Sequence variants of a minibinder against bacterial ArsC

The target is the bacterial protein ArsC.

Target sequence: MKKVMFVCKRNSCRSQMAEGFARTLGEGKIVVTSSGLEASRVHPTAIQVMDEIGIDISNQTSDPLSNFQAEDYDAVISLCGCGVNLPEDWVIQEVFEDWQLDDPDGQPLETFHRVRDEIKVRVQALIDALS

Starting binder sequence: NHLRRKLEKQLRQVKKELYRAIVEFYENYRPLLDKKAKAVKKYEAAGKTAASLQELEAAFASYADEDRLLAEMDAEVQVLKAKFRSLKRQIRQQ

Predicted structure:
Amino acid sequence: MKKVMFVCKRNSCRSQMAEGFARTLGEGKIVVTSSGLEASRVHPTAIQVMDEIGIDISNQTSDPLSNFQAEDYDAVISLCGCGVNLPEDWVIQEVFEDWQLDDPDGQPLETFHRVRDEIKVRVQALIDALS
Amino acid sequence: NHLRRKLEKQLRQVKKELYRAIVEFYENYRPLLDKKAKAVKKYEAAGKTAASLQELEAAFASYADEDRLLAEMDAEVQVLKAKFRSLKRQIRQQ
């Protein structure tokens, strides 16, 4: 199975939602991890909006990218527009993409919903391309 | 192990070239994405009329040279990825 790393700046919102979708939609097809340039915590509003569509991310963790080795991954997805700021080995991957999604932190709930829904579409397309 | 060291040196050079190419792609992609988003916002703010749609289409058409440049940069990235992949395989076989 292909191994996928989702990264954003703090691993709190976008990469956590991406992990949730990828685990759900990609069950049995891919192995999923998420991380951040800095570790923090799973954002409560991200938990809320994912729960609204039946995906429980409350037990996911926020981890620094430095806990992981780039050579263990087949695909690296940055969600934050910060992909080129990742260490070189993470950028130089067979599959590397930077989705450059809006940061919903500090924004109205409507923004969390819009970003969540965009992540779902992109994660499904990614799983289909990796399968 | 003479061959392995030669291949590893080539791999390091290709890694640098690939990294530069990826960074350059995204540095050109981001401003274009922002311009397109602004053009869409303008169209929405104008009420999505036939006149404002025509302006949106003209704006997107005016980005054709930038779209072509990005496609060329992406093609270079894909060539370098293929070379990187090939060198990694050769080293693994040593």

All structures here are predicted, and every statement about binding is computed from them rather than measured.

Step 1. A to R at position 37 on the binder raises predicted binding relative to the starting design. A37, in the first helix, has no stable contact with the target, whereas R37 hydrogen bonds to the backbone of target Q100. The long side chain probably helps by reaching a partner that alanine cannot, although binder L18 loses its packing against target I92. This variant becomes the parent, the best design so far and the one on which further edits are made.

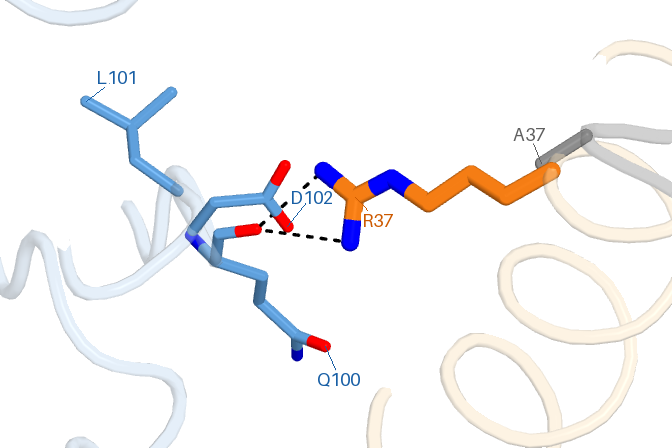
A to R at binder position 37, with the old side chain in gray, the new one in orange and target Q100, L101 and D102 in blue. In every panel, a dashed line is a polar contact in that particular model; the text counts only contacts that most of the models share.

Step 2. Scoring L to W at position 33 suggests poorer predicted binding to the target. L33 only grazes target Q100, and W33 packs against it. However, binder R37 loses its hydrogen bond to Q100, and binder F84 and K88 lose contact with target E94. Binder R30 and K81 gain hydrogen bonds to the target backbone, but the bulky ring appears to disturb more than it adds. The parent is retained.

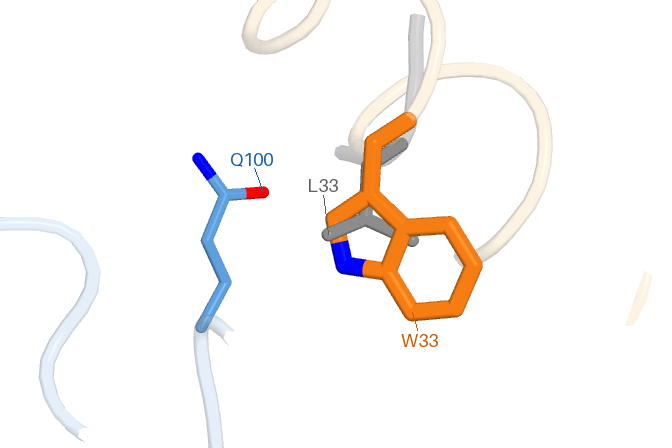
L to W at binder position 33, beside target Q100.

Step 3. Once K to E at position 81 is in the sequence, affinity is predicted to be much lower. K81, in the second helix, lies lightly against target Q93, E94, V95 and F96. The variant cannot be placed reliably on the target, so its contacts are unknown. Repulsion between the new carboxylate and target E94 is a plausible cause. The edit is dropped.

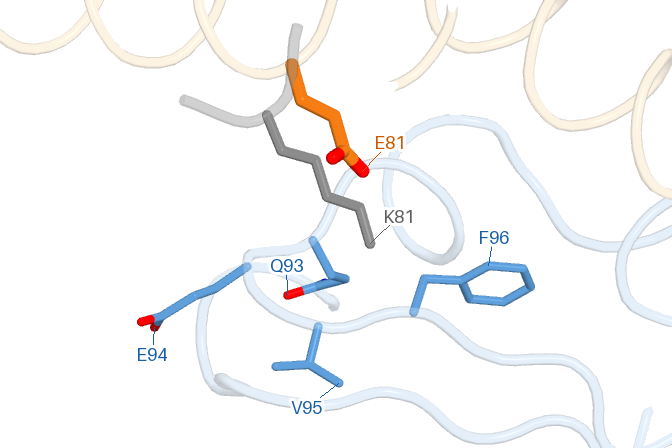
K to E at binder position 81, with target Q93, E94, V95 and F96.

Step 4. Y to N at position 19 sends predicted binding sharply down from the parent. Y19, in the first helix, packs against target E88, V91 and I92, while the variant yields no dependable bound arrangement. The small, polar asparagine probably cannot cover this largely nonpolar helical surface as an aromatic ring does. Y19 is kept.

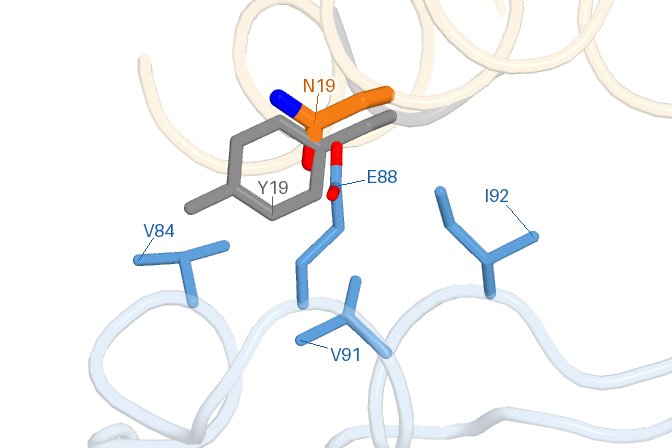
Y to N at binder position 19, with target V84, E88, V91 and I92.

Step 5. Scoring I to Y at position 22 together with R to Q at position 37 suggests far poorer predicted binding. In the parent, I22 rests on target V91 and F96, and R37 bonds to the backbone of target Q100. The modelled variant complex is too uncertain to interpret. Tyrosine may crowd a snug hydrophobic site, and glutamine lacks the reach and charge of arginine, but the two effects cannot be separated. Neither edit is carried forward.

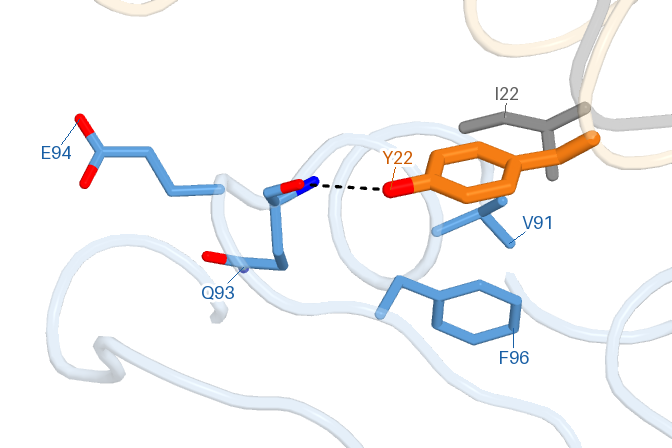
I to Y at binder position 22, with target V91, Q93, E94 and F96.

Step 6. With Y to V at position 26, expected affinity is much lower. Y26, in the first helix, spans target V84, F96 and D98 and hydrogen bonds to the D98 backbone. V26 reaches only V84. Binder K15 and L18 gain contacts while Y29, F84 and K88 lose theirs, but the likeliest cause is the broken link from position 26 to the target strand carrying F96 and D98. The parent stands.

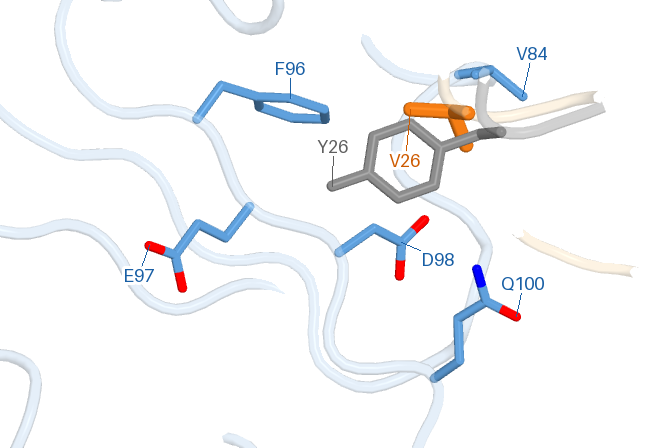
Y to V at binder position 26, with target V84, F96, E97, D98 and Q100.

Step 7. K to W at position 81 puts predicted binding far below that of the parent. Where lysine makes only glancing contacts, tryptophan packs against target I92 and Q93. Binder F84, R85 and K88 all lose contacts with target E94, though binder K15 and L18 gain others. Taken with step 3, this suggests that a flexible, positive side chain suits the position better than an acidic or bulky one. K81 is kept.

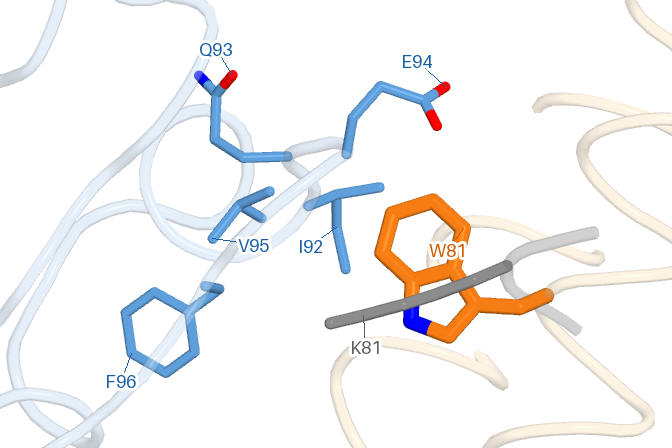
K to W at binder position 81, with target I92 through F96.

Step 8. Scoring K to R at position 88 suggests essentially unchanged predicted binding. Both side chains form a salt bridge from the second helix to target E94, so either positive group seems to serve. Binder R85 adds a hydrogen bond to the E94 backbone without evident benefit. The edit is not adopted.

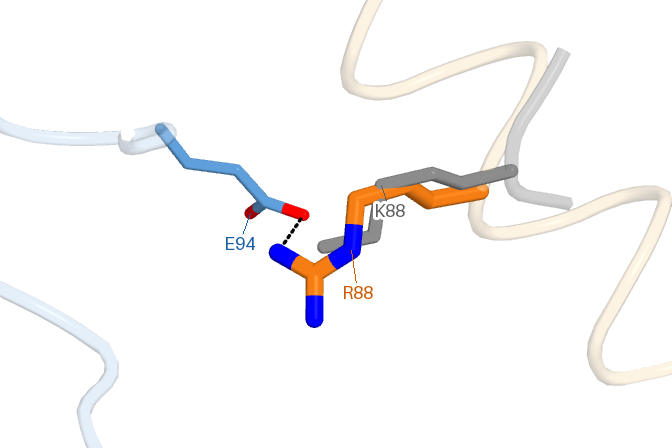
K to R at binder position 88, beside target E94.

Step 9. Once Y to N at position 26 and F to M at position 84 are in the sequence, predicted affinity is much lower. N26 keeps contact with target V84 but gives up F96 and D98. In the second helix, F84 packs against target I92, Q93 and E94, whereas M84 merely brushes I92 and E94. The losses at position 26 resemble those of step 6, although either edit may contribute. Both are dropped.

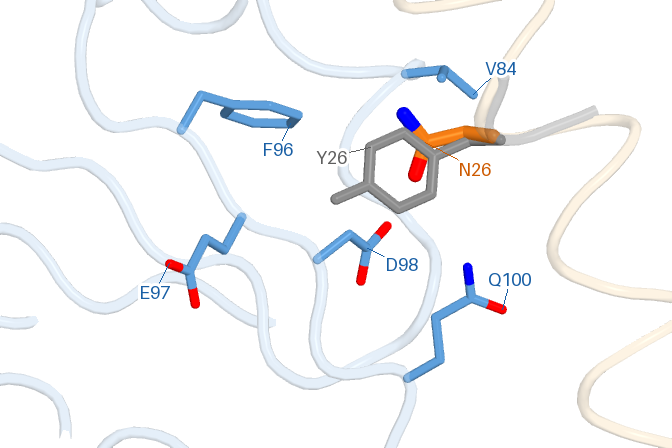
Y to N at binder position 26, with target V84, F96, E97, D98 and Q100.

Step 10. L to P at position 33 lowers predicted binding relative to the parent. Both residues make only marginal contact with target Q100, and binder F84 loses its packing against target E94. The local contacts do not explain the decline. Proline lacks a backbone amide hydrogen and may distort the first helix. The parent is retained.

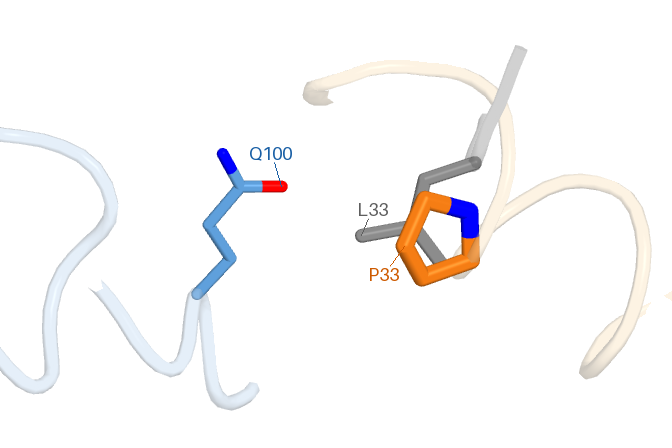
L to P at binder position 33, beside target Q100.

Step 11. Scoring R to Y at position 37 points to poorer predicted binding. The hydrogen bond to the backbone of target Q100 disappears, and Y37 only skims target D102. Binder K15, R30 and L33 gain contacts, while F84 and K88 lose theirs with target E94. As in step 1, arginine appears better matched to this site, perhaps partly because D102 is acidic. R37 is kept.

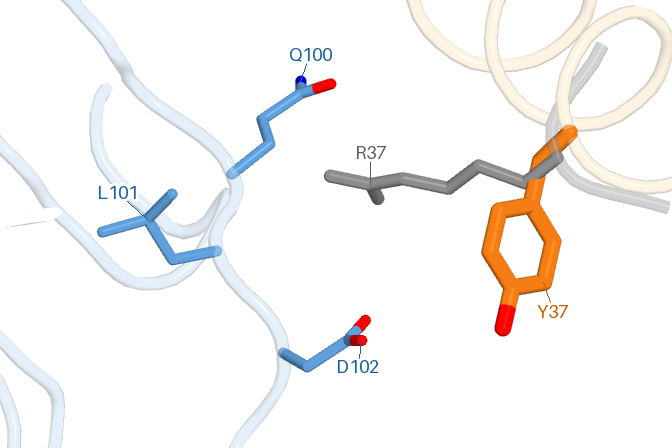
R to Y at binder position 37, with target Q100, L101 and D102.

Step 12. With Y to M at position 26, computed affinity is much lower. Methionine still packs against target V84, F96 and D98 and adds G83, but the hydrogen bond to the D98 backbone is gone. Binder V23, F84 and K88 also lose contacts, while K15 and L18 gain some. Hydrophobic coverage alone seems insufficient, which points to a need for the rigid ring, the hydroxyl or both. Y26 is kept.

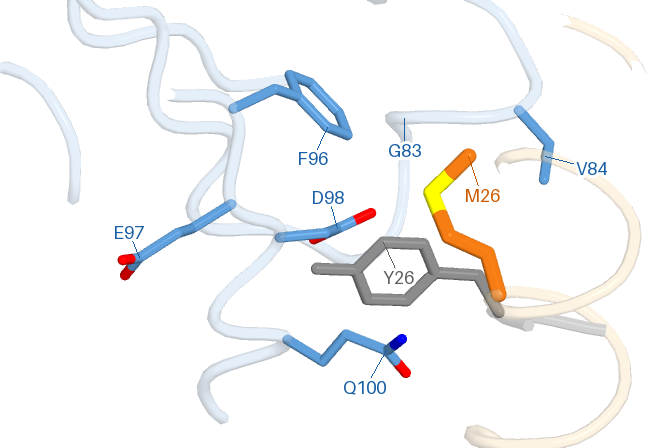
Y to M at binder position 26, with target residues including G83, V84, F96 and D98.

Step 13. F to K at position 84 raises predicted binding above that of the parent. The packing of F84 against target I92, Q93 and E94 gives way to a hydrogen bond from K84 to the I92 backbone. Binder K81 gains a hydrogen bond to the E94 backbone, R85 replaces K88 in a salt bridge with E94, and L18 again meets target I92. This polar, acidic stretch of the target probably favors a positive donor over an aromatic ring. The variant becomes the parent.

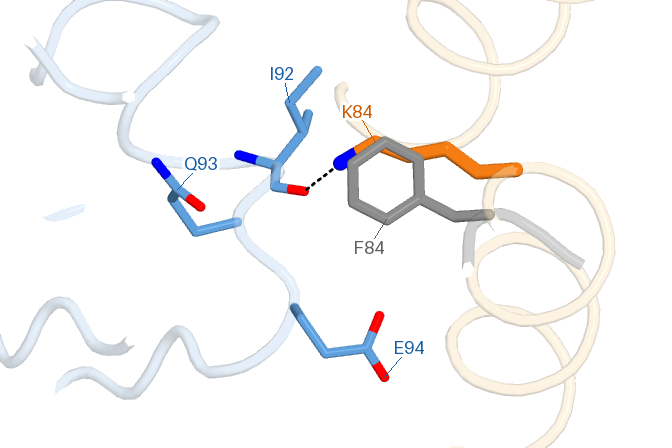
F to K at binder position 84, with target I92, Q93 and E94.

Step 14. Scoring L to N at position 33 suggests about the same predicted binding. Unlike the loosely placed leucine, N33 packs against target Q100 and hydrogen bonds to it. Binder D34 also bonds to Q100, and binder R37 and K41 form salt bridges with target D102, while binder Y29 loses its packing on Q100. The added polar contacts may only repay the cost of displacing water. The parent keeps L33.

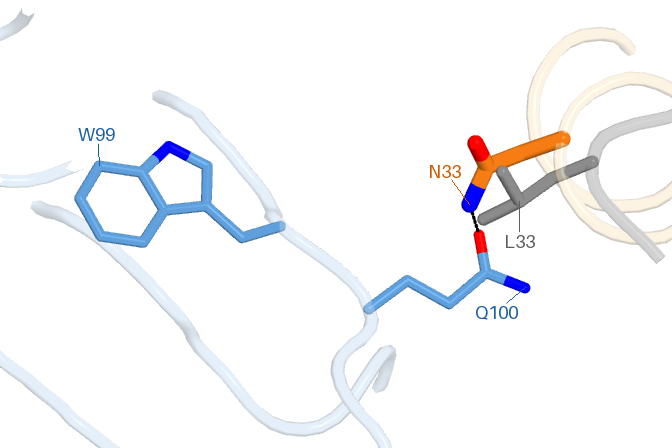
L to N at binder position 33, with target W99 and Q100.

Step 15. Once K to R at position 41 is in the sequence, predicted affinity is essentially unchanged. Neither residue holds a persistent contact with the target from this part of the first helix, and the charge is conserved, so the interface presumably senses little difference. The edit is not adopted.

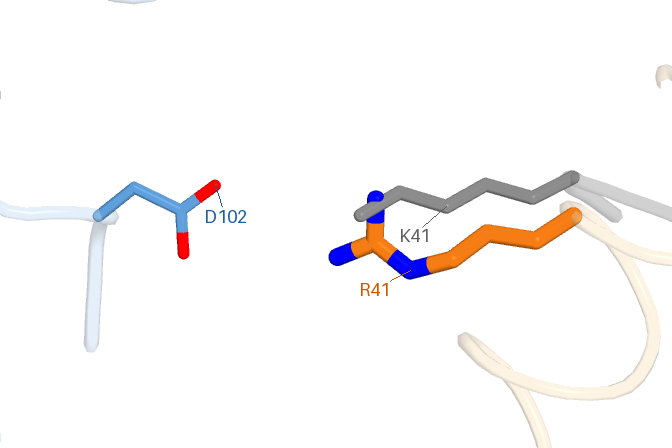
K to R at binder position 41, with target D102.

Step 16. Y to K at position 29 and D to Q at position 34 leave predicted binding flat against the parent. Y29 packs against target Q100, which K29 hardly reaches, and position 34 has no lasting contact in either form. Binder Y26 gains packing against target E97. The ring at position 29 appears dispensable, unless the two edits offset each other. Neither is carried forward.

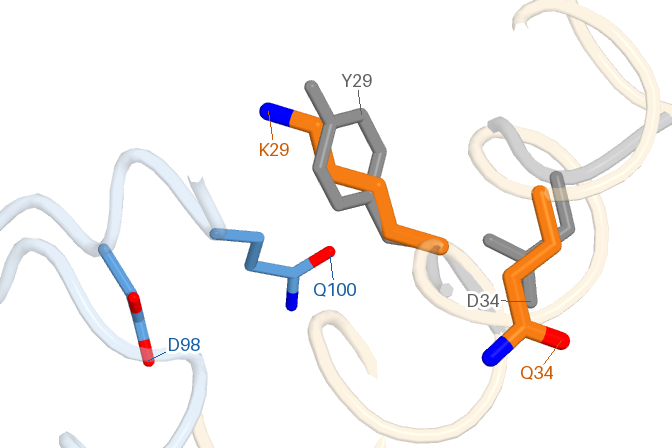
Y to K at binder position 29 and D to Q at position 34, with target D98 and Q100.

Step 17. Scoring D to E at position 74 suggests no real change in predicted binding. This second-helix position lies away from the target, and neither acid engages it, which probably explains the result. The parent stands.

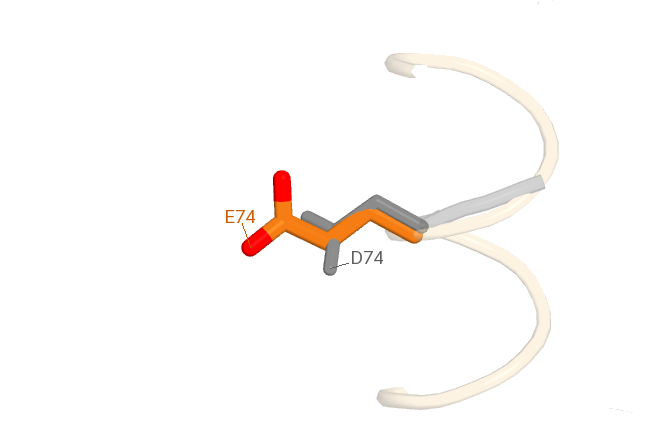
D to E at binder position 74, with no target residue near enough to be drawn.

Step 18. Once R to Y at position 30 and L to N at position 33 are in the sequence, predicted affinity is higher. R30 contacts only target Q100. Y30 packs against target G81, V84, D98 and Q100, hydrogen bonds to D98, and bonds to Q100 through its own backbone. N33 replaces the faint leucine contact with packing and hydrogen bonds to the side chain and backbone of Q100. Binder Y29 loses its packing there, and binder R37 trades its Q100 bond for a salt bridge with target D102, close to the like-charged target R114. Since the edit at position 33 alone is neutral in step 14, the gain probably depends on Y30, by itself or together with N33. Both edits are kept.

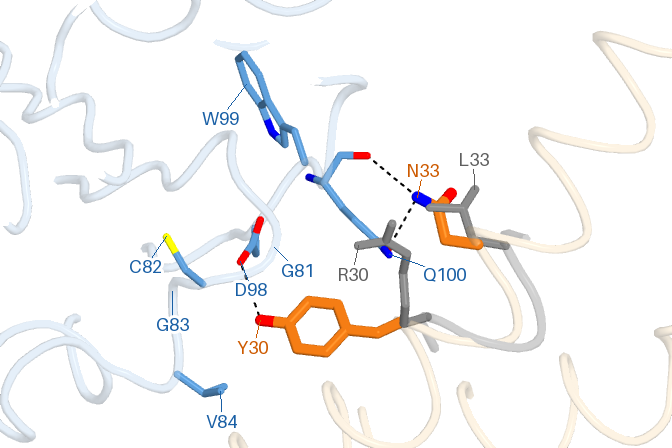
R to Y at binder position 30 and L to N at position 33, with target residues including G81, V84, D98 and Q100.

The variant from step 18 is the best overall. It differs from the start by Y30, N33, R37 and K84, its interface is modelled with confidence, and its predicted binding is far better than that of the starting design.

Final binder sequence: NHLRRKLEKQLRQVKKELYRAIVEFYENYYPLNDKKRKAVKKYEAAGKTAASLQELEAAFASYADEDRLLAEMDAEVQVLKAKKRSLKRQIRQQ

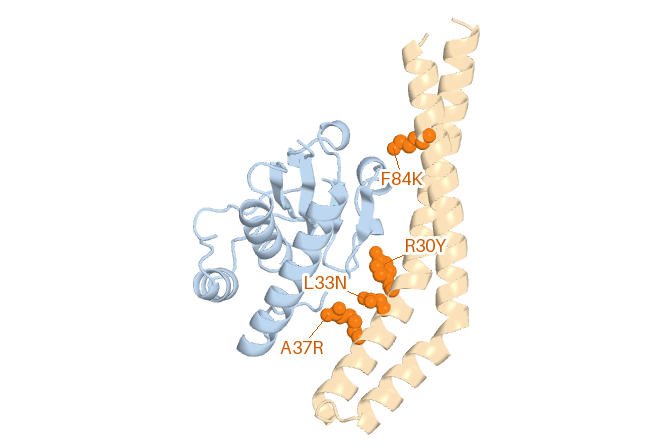
The final complex, with the target in pale blue, the binder in pale orange and side chains that differ from the start as orange spheres.

Against ArsC, the predictions favor a first helix that lays nonpolar and aromatic side chains over target V84, V91, I92 and F96. Binder Y19 and Y26 appear central, supported by L18, I22 and V23. Tyrosine suits positions 26 and 30, where it combines packing with a hydrogen bond to target D98. Farther along the helix the contacts turn polar. A small amide at position 33 fits against target Q100, and arginine is preferred at position 37, where in the final model it pairs with target D102 and E118 despite the nearby target R114 and R122.

On the second helix, the predictions favor flexible, positive side chains, with binder K81, K84 and R85 engaging target E94 and the backbone of I92. They disfavor valine or methionine at position 26, asparagine at 19, tryptophan or proline at 33, tyrosine at 37, and glutamate or tryptophan at 81. Charge-preserving edits at binder positions 41, 74 and 88 make little predicted difference.